Side-chain replacements in an antibody Fv modelled against an archaeal halocyanin domain protein

A glutamate on one strand of the target, an archaeal halocyanin domain protein, sat among the heavy-chain loops of the starting antibody Fv. Beside it lay threonine-rich strands and a short loop, which mostly faced the light chain. All structures and effects described here came from calculation, and none was measured in an experiment.

Target sequence: MDEFPRRRLLSAAGGASVAALAGCLGGGDTDGPTPYDGYLRGANNFEAVADRTDASTVTVAVGANSGLSFAPAAVKISPETTVVWEWTGRGGQHNIVAGDGSFESEYYLKEGSSFSHTFESPGVYKYHCTPHQTQGMLGVIEVVEP

Starting design: VH: QVQLQESGPGLVKPSETLSLTCTVSGFSVSKYKVHWVRQAPGKGLEWLGVILKSGRTYYNTPFTSRLTISVDTSKNQFSLKLSSVTAADTAVYYCAREDNVGLEHWGQGTLVTVSS VL: EIVLTQSPDFQSVTPKEKVTITCRASQSIEPSLHWYQQKPDQSPKLLIKHASQLQSGIPSRFSGSGSGTDFTLTINSLEAEDAATYYCQQNARWQPTFGQGTKLEIK

Predicted complex (target, then binder):
């Protein structure tokens, strides 16, 4: 039996109130929670949720590391924070697609391309790069009330 | 097209309250963040505060006790009040709309002189 | 409070020269730094957002670079209409701040 087939993930999806918590829950009785209902277990680069709740603008790199990741993979923000995704030019073409359909970018290849979105409502916004989703190019924006 | 226009009295006496209005067109005041910025004669730009779409405000620290920024959605206007003014508050006052990450649209500015 | 320090305060420049203006932040602001141009008796105009993203309608002789604490605005072949005061601004936090300004004059 795989003792840790996945890490715990807090769940909540697009446009809904945050129902997730950093606490316990998940598919099994593993020690500690897996954030975002295990979504980022498949991510190439997830280590910790970056707390940016004091920021009015946050930058996420598209094509980070070897080219198939968003950095940071998980970001916590407050309402009305603008997230700017900025392409590094690595890893081929990328896009950004929210699982709930609330935001979607064009495809870009070129370093310095950008896409931005201002988050209005608390919630957990899971997103991915379409061509690289199964290769671990996953991200989360968590919006919390201050 | 997006336009912002500051208006208000050009002369204010010391210790009184400076009141300005930013009348906007081409957008709804409920859909964008608006900042107030001032510039004393011959000096640089000084950020005063912002009102968010939610109505939440952030003020530059020295002004937190004197400054009020508000919105009137029925008139499509923003307002600034600065109480207890001194000669140091003489400046050109701007309102500016924040688009995604920058202040892309500015009013023409209005000079307010604080003088006895 | 995040303090932005520009250098130089003033520079007398010749047309067609390359001009570099720097902005240093008192703490990291990621690339959340923007550049504005202000001509005499005019409102400020956004030139560059997010350190390096040239605003629509701005001539390509303008460019920006930097991240963290050190940022640069470059004008690669100065033209006479570029005589103005230039300001950097950060909005990495909910209290944006401006640099003190850099005035360029044509010799």
């Amino acid at each position: 039996m795989d003792e840790f087939p996945r890490r715990r993930l807090l769940s909540a999806a697009g446009g809904a109130s945050v129902a997730a918590l950093a606490g316990c829950l998940g598919g099994g009785d593993t020690d500690g929670p897996t954030p975002y209902d295990g979504y980022l277990r498949g991510a190439n680069n997830f280590e910790a949720v970056a707390d940016r709740t004091d920021a009015s603008t946050v930058t996420v790199a598209v094509g980070a590391n070897s080219g198939l990741s968003f950095a940071p993979a998980a970001v916590k923000i407050s309402p009305e924070t603008t997230v700017v995704w900025e392409w590094t030019g690595r890893g081929g073409q990328h896009n950004i697609v929210a699982g709930d359909g609330s935001f979607e970018s064009e495809y870009y290849l070129k370093e310095g391309s950008s896409f931005s979105h201002t988050f209005e409502s608390p919630g957990v916004y899971k997103y991915h790069c379409t061509p690289h989703q199964t290769q671990g190019m996953l991200g989360v924006i968590e919006v919390v009330e201050p | 097209q997006v336009q912002l226009q500051e208006s208000g009295p050009g002369l204010v006496k010391p210790s009184e309250t400076l009141s300005l209005t930013c009348t906007v067109s081409g957008f709804s005041v409920s859909k964008y963040k608006v900042h107030w910025v001032r510039q004393a004669p011959g000096k640089g730009l000084e950020w005063l505060g912002v009102i968010l779409k939610s109505g939440r405000t952030y003020y530059n620290t020295p002004f937190t006790s004197r400054l009020t920024i508000s919105v009137d959605t029925s008139k499509n206007q923003f307002s600034l009040k600065l109480s207890s003014v001194t000669a140091a508050d003489t400046a050109v006052y701007y309102c500016a709309r924040e688009d995604n990450v920058g202040l892309e649209h500015w009013g023409q500015g209005t000079l307010v002189t604080v003088s006895s | 409070e995040i303090v932005l320090t520009q250098s130089p305060d003033f520079q007398s420049v010749t047309p067609k020269e390359k001009v570099t203006i720097t902005c240093r932040a008192s703490q990291s602001i990621e690339p959340s730094l923007h550049w504005y141009q202000q001509k005499p008796d005019q409102s400020p105009k956004l030139l560059i957002k997010h350190a390096s993203q040239l605003q629509s309608g701005i001539p390509s002789r303008f460019s920006g670079s930097g991240s963290g604490t050190d940022f640069t605005l470059t004008i690669n072949s100065l033209e006479a209409e570029d005589a103005a005061t230039y300001y950097c601004q950060q909005n990495a936090r909910w209290q944006p701040t401006f640099g003190q300004g850099t005035k360029l004059e044509i010799k």

Binder residues carry the prefix H: for the heavy chain or L: for the light chain, and target residues carry none. Numbering is sequential along each chain and follows no antibody scheme. Each candidate was made from, and compared with, the best design up to that point, called the reference.

The first candidate carried H:K33S in CDR-H1, where the lysine lay against the target glutamate, E80, and hydrogen-bonded to its backbone. Predicted affinity was far lower, and the lysine was kept. The complex could not be modelled reliably, so the serine's contacts were unknown. A serine was probably too short to reach the backbone as the lysine's amino group had.

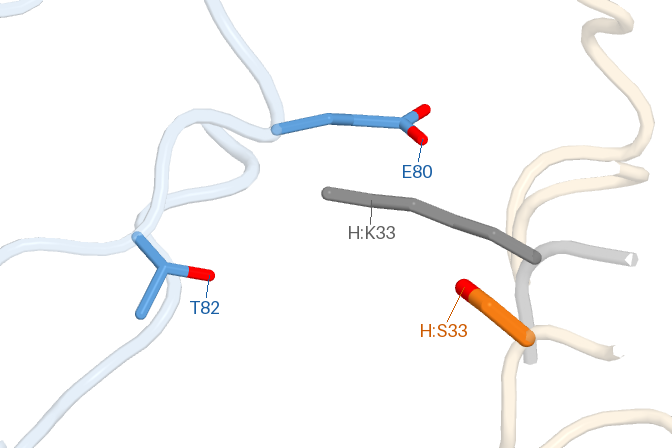
H:K33S is shown near E80 and T82, with the old side chain in gray, the new one in orange and target residues in blue. These views use one predicted model apiece and draw its polar contacts as dashes; a bond that most other predictions lack is treated as absent in the text.

The replacement L:P31G removed a CDR-L1 proline that rested on T59. This candidate was predicted to bind more tightly and became the reference. The glycine only grazed T59, so added contact did not explain the gain. Exchanging the rigid proline ring for a flexible residue may have let the loop settle better against the strand.

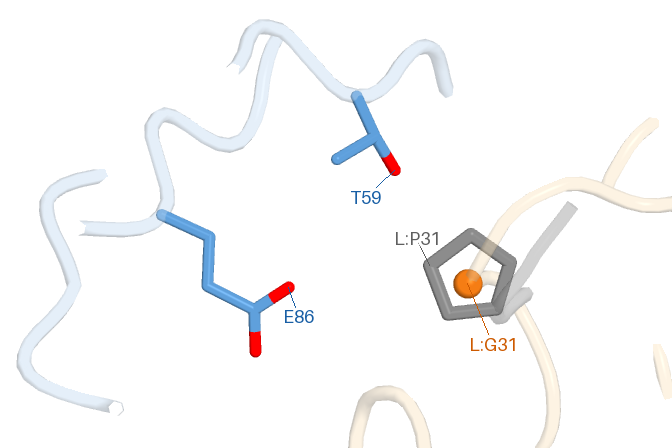
L:P31G is shown with target residues T59 and E86.

In CDR-L2, L:H50Q replaced a histidine that hydrogen-bonded to T59 and lay against T59 and V84. The change was predicted to be harmless but offered no advantage, and the histidine stayed. Glutamine preserved the T59 bond and the V84 contact and added a hydrogen bond to E86, while the backbone bond between L:A92 and S56 disappeared. A polar side chain of similar reach apparently did much the same job.

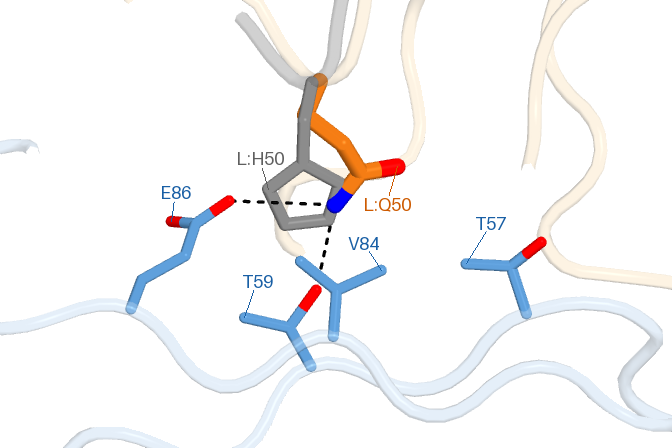
L:H50Q is shown with target residues T57, T59, V84 and E86.

H:K33I put a branched hydrophobic residue in place of the lysine that contacted E80 and bonded to its backbone. The calculation strongly disfavored it, and it was dropped. Isoleucine hardly reached E80, and L:W94 lost its contact with D54. Together with the serine result, this suggested that the position needed lysine's length and its charged, hydrogen-bonding tip.

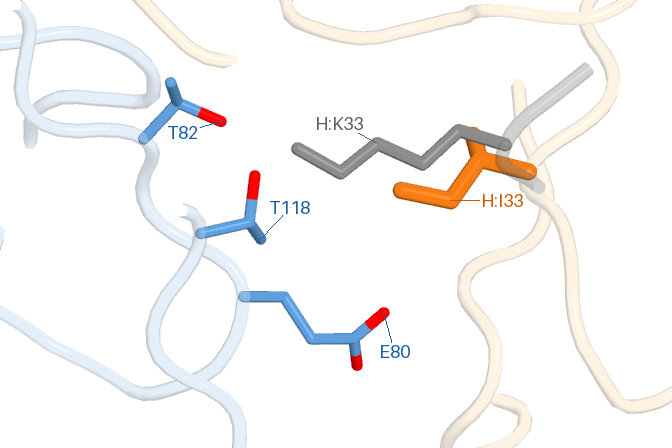
H:K33I is shown with target residues E80, T82 and T118.

L:H50A removed the histidine ring that bonded to T59 and covered both T59 and V84. The candidate was predicted to bind more weakly, leaving the reference unchanged. Alanine made only marginal contact with V84 and E86. Although L:Q53 gained packing against S114, the hydrogen bonds from L:E30 to the T59 backbone and from L:A92 to S56 were lost. Since glutamine had been tolerated, the likely requirement was a side chain able to reach the strands and hydrogen-bond there, with or without a ring.

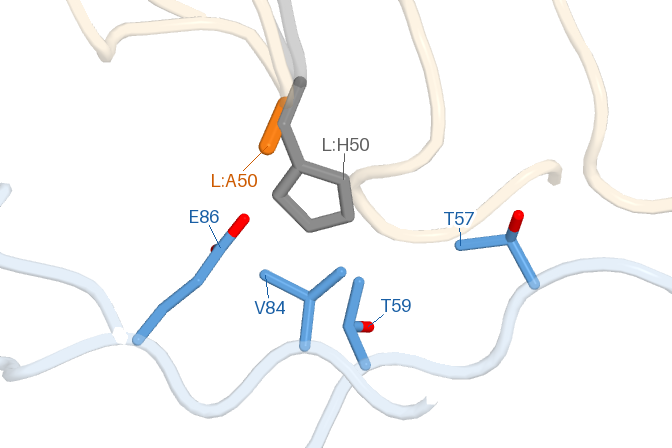
L:H50A is shown with target residues T57, T59, V84 and E86.

The next candidate combined H:K53L, H:S54D and H:R56K in CDR-H2. H:K53 had lain against E80 and formed a salt bridge with E120, the H:S54 hydroxyl had bonded to E80, and both had also bonded to E80 through their backbones. H:R56 had paired with E145 and touched P146. The result was a predicted loss, and none of the replacements was kept. The backbone bonds survived, but leucine could not form the salt bridge, aspartate brought a negative charge close to E80, and the new lysine found no stable partner. L:E30 lost its bond to T59, and L:W94 lost interactions with D54 and A55. A poorer charge match to this acidic patch was a plausible cause, though the individual effects were not separated.

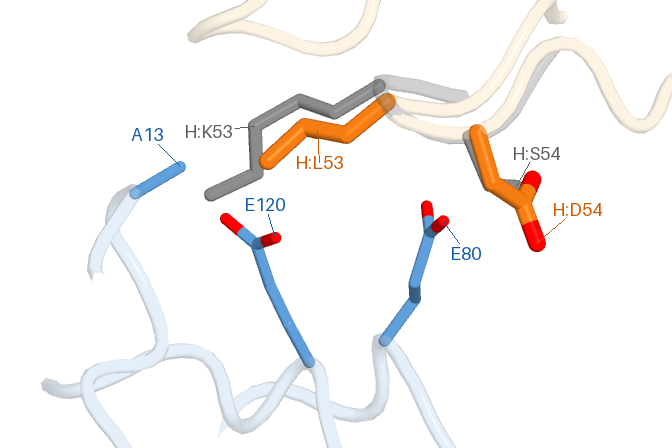
H:K53L and H:S54D are shown with target residues E80 and E120, with the old binder superimposed on the new pose.

L:A92Y enlarged a CDR-L3 residue whose contact had been a backbone-to-backbone hydrogen bond with S56. Predicted affinity was higher, and the tyrosine was carried forward. It retained that bond and laid its side chain against R52. The ring probably helped by covering part of the target loop that alanine could not reach.

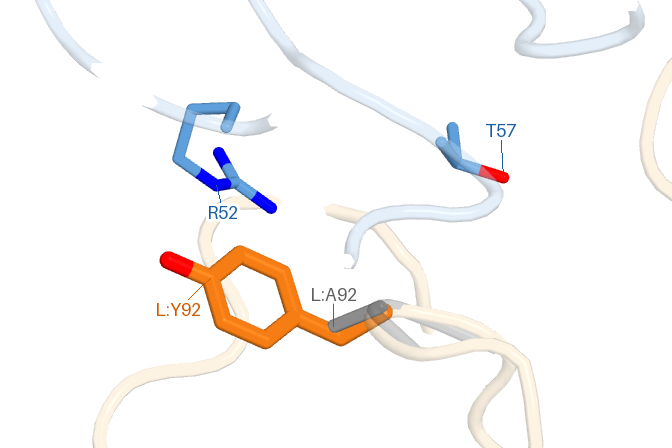
L:A92Y is shown with target residues R52 and T57.

L:S32R exchanged a CDR-L1 serine that sat against T57 for arginine. This candidate was predicted to bind far more weakly and was set aside. No dependable model of the complex emerged. The long, charged side chain most likely had no room where the serine approached the strand.

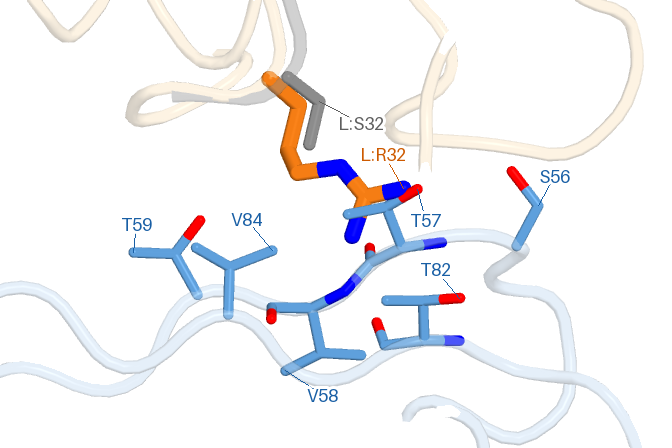
L:S32R is shown superimposed on the earlier design's pose, near target residues including S56, T57 and T59.

H:L52F, L:G31D and L:Y92F were then tested together. In the reference, H:L52 touched E80, L:G31 brushed T59, and L:Y92 lay on R52 while bonding to the S56 backbone. The combination gave a large predicted loss and was not adopted. H:F52 still touched E80, L:D31 came close to the like-charged E86, and L:F92 kept the S56 bond but rested on A55. H:K33 left E80 for a hydrogen bond with T82, and H:K53 lost its backbone bond to E80, although H:R56 gained a salt bridge there. Repulsion at E86 and rearrangement around E80 could both have contributed, and no single replacement could be blamed.

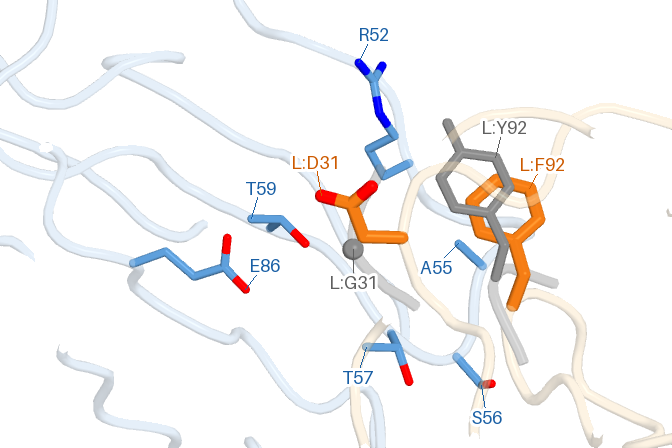
L:Y92F and L:G31D are shown with target residues including R52, A55, T59 and E86.

Another candidate combined H:K33T, H:N100L and L:N91R. H:K33 had held E80, H:N100 in CDR-H3 had bonded to T82 through its backbone and to S116 through its side chain, and L:N91 in CDR-L3 had made backbone bonds to S56 and T57 and a side-chain bond to T57. The set was predicted to be very harmful, and the reference stood. Its placement on the target was too uncertain for contacts to be assigned. The earlier H:K33 results suggested that losing the lysine could have sufficed, although a bulky arginine near T57 may have added to the damage.

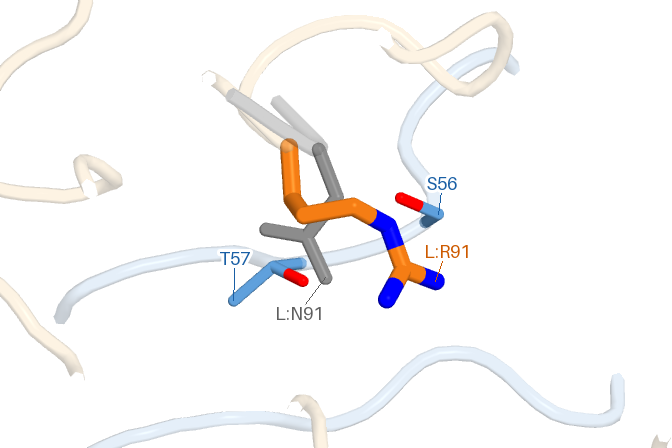
L:N91R is shown superimposed on the earlier design's pose, with target residues S56 and T57.

H:K53V replaced the lysine that lay against E80 and E120, formed a salt bridge with E120 and bonded to E80 through its backbone. Predicted affinity was essentially unchanged, and the lysine remained. Valine kept only the backbone bond. The salt bridge therefore appeared dispensable, which pointed toward H:S54D or H:R56K as the source of the earlier CDR-H2 loss, without proving it.

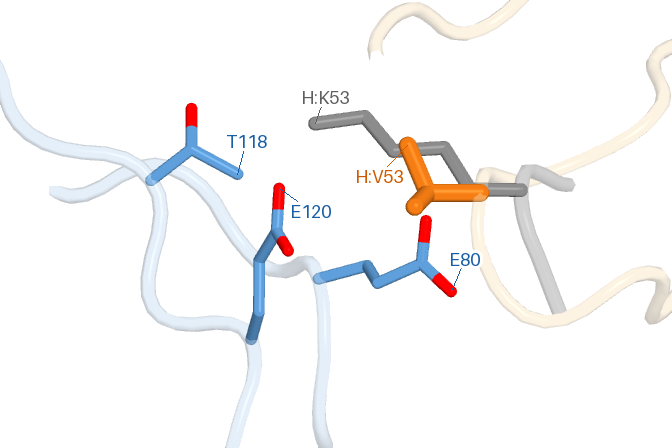
H:K53V is shown with target residues E80, T118 and E120.

H:N100L was next paired with L:N91G, removing the asparagine side chains that had hydrogen-bonded to S116 and T57, respectively. The pair was favored by the calculation and became the reference. H:L100 kept the backbone bond to T82 and lay against S116, while L:G91 kept the backbone bonds to S56 and T57. Elsewhere, L:H50 gained contact with E86 and L:Y92 with A55, and H:V101 lost contact with T82. The backbone bonds seemed to matter more than those of the side-chain amides, but the gain could not be assigned to either replacement alone.

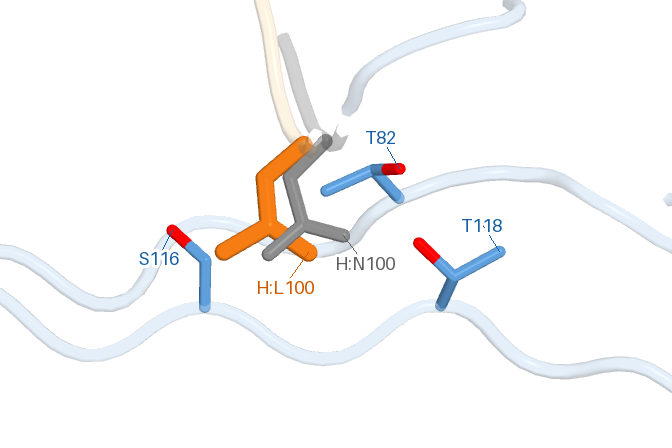
H:N100L is shown with target residues T82, S116 and T118.

A light-chain candidate carried L:I29V and L:S32A in CDR-L1 and L:Q55L in CDR-L2. Of the old residues, only L:S32 had consistently touched the target, at T57. The outcome was a predicted gain, and all three replacements were kept. Alanine still sat against T57, and L:V29 and L:L55 made no lasting target contact. Packing of H:V101 against T82 and of L:H50 against T59 returned. A small residue facing T57 fitted the arginine result, but indirect effects of the other replacements on loop shape were also possible.

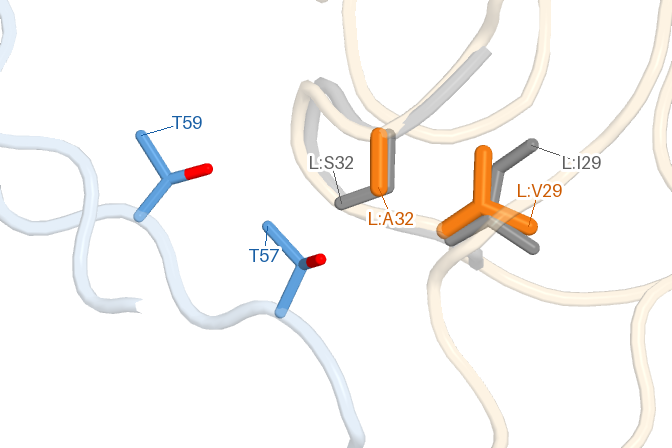
L:S32A and L:I29V are shown with target residues T57 and T59.

L:Y92A restored the original alanine in place of the tyrosine, which by then rested on A55 and bonded to the S56 backbone. Predicted affinity was lower, so the tyrosine was retained. Alanine kept the backbone bond but lost the A55 contact. This reversal supported the inference that the ring contributed by packing against the target loop.

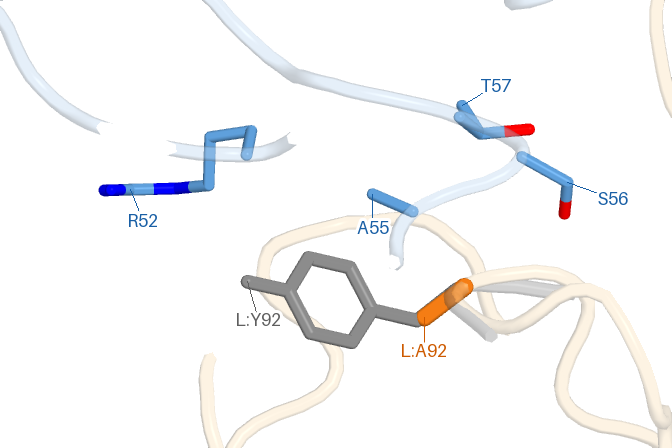
L:Y92A is shown with target residues R52, A55, S56 and T57.

The best design overall carried H:N100L, L:I29V, L:P31G, L:S32A, L:Q55L, L:N91G and L:A92Y. It was predicted to bind far more tightly than the starting design, and its interface was modelled with confidence.

Final design: VH: QVQLQESGPGLVKPSETLSLTCTVSGFSVSKYKVHWVRQAPGKGLEWLGVILKSGRTYYNTPFTSRLTISVDTSKNQFSLKLSSVTAADTAVYYCAREDLVGLEHWGQGTLVTVSS VL: EIVLTQSPDFQSVTPKEKVTITCRASQSVEGALHWYQQKPDQSPKLLIKHASQLLSGIPSRFSGSGSGTDFTLTINSLEAEDAATYYCQQGYRWQPTFGQGTKLEIK

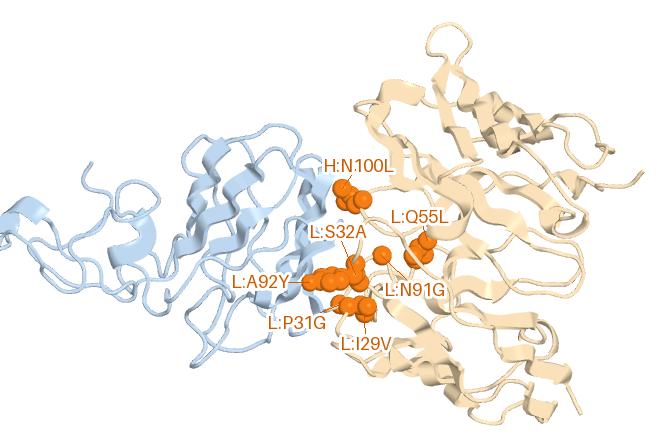
The whole final complex is shown with the target in pale blue, the binder in pale orange and the side chains that differ from the start as orange spheres.

Taken together, the predictions favored a binder that surrounded E80, with a lysine at H:K33 reaching its backbone, H:L52 alongside it, and hydrogen bonds from the H:K53 backbone and from H:S54. Along the strands, they favored a polar side chain with the reach of histidine or glutamine at L:H50, glycine at L:G31, and a small residue at L:A32 facing T57. H:L100 and L:G91, favored as a pair, held T82, S56 and T57 through their backbones. At the loop from R52 to S56, tyrosine was preferred to alanine at L:Y92, next to L:R93 and L:W94, which contacted that loop but were never varied. The predictions argued against replacing H:K33 with a shorter, uncharged residue, trimming L:H50 or L:Y92 to alanine, or crowding T57 with arginine. Less certainly, because the evidence came from combined replacements, they also disfavored acidic side chains beside E80 or E86.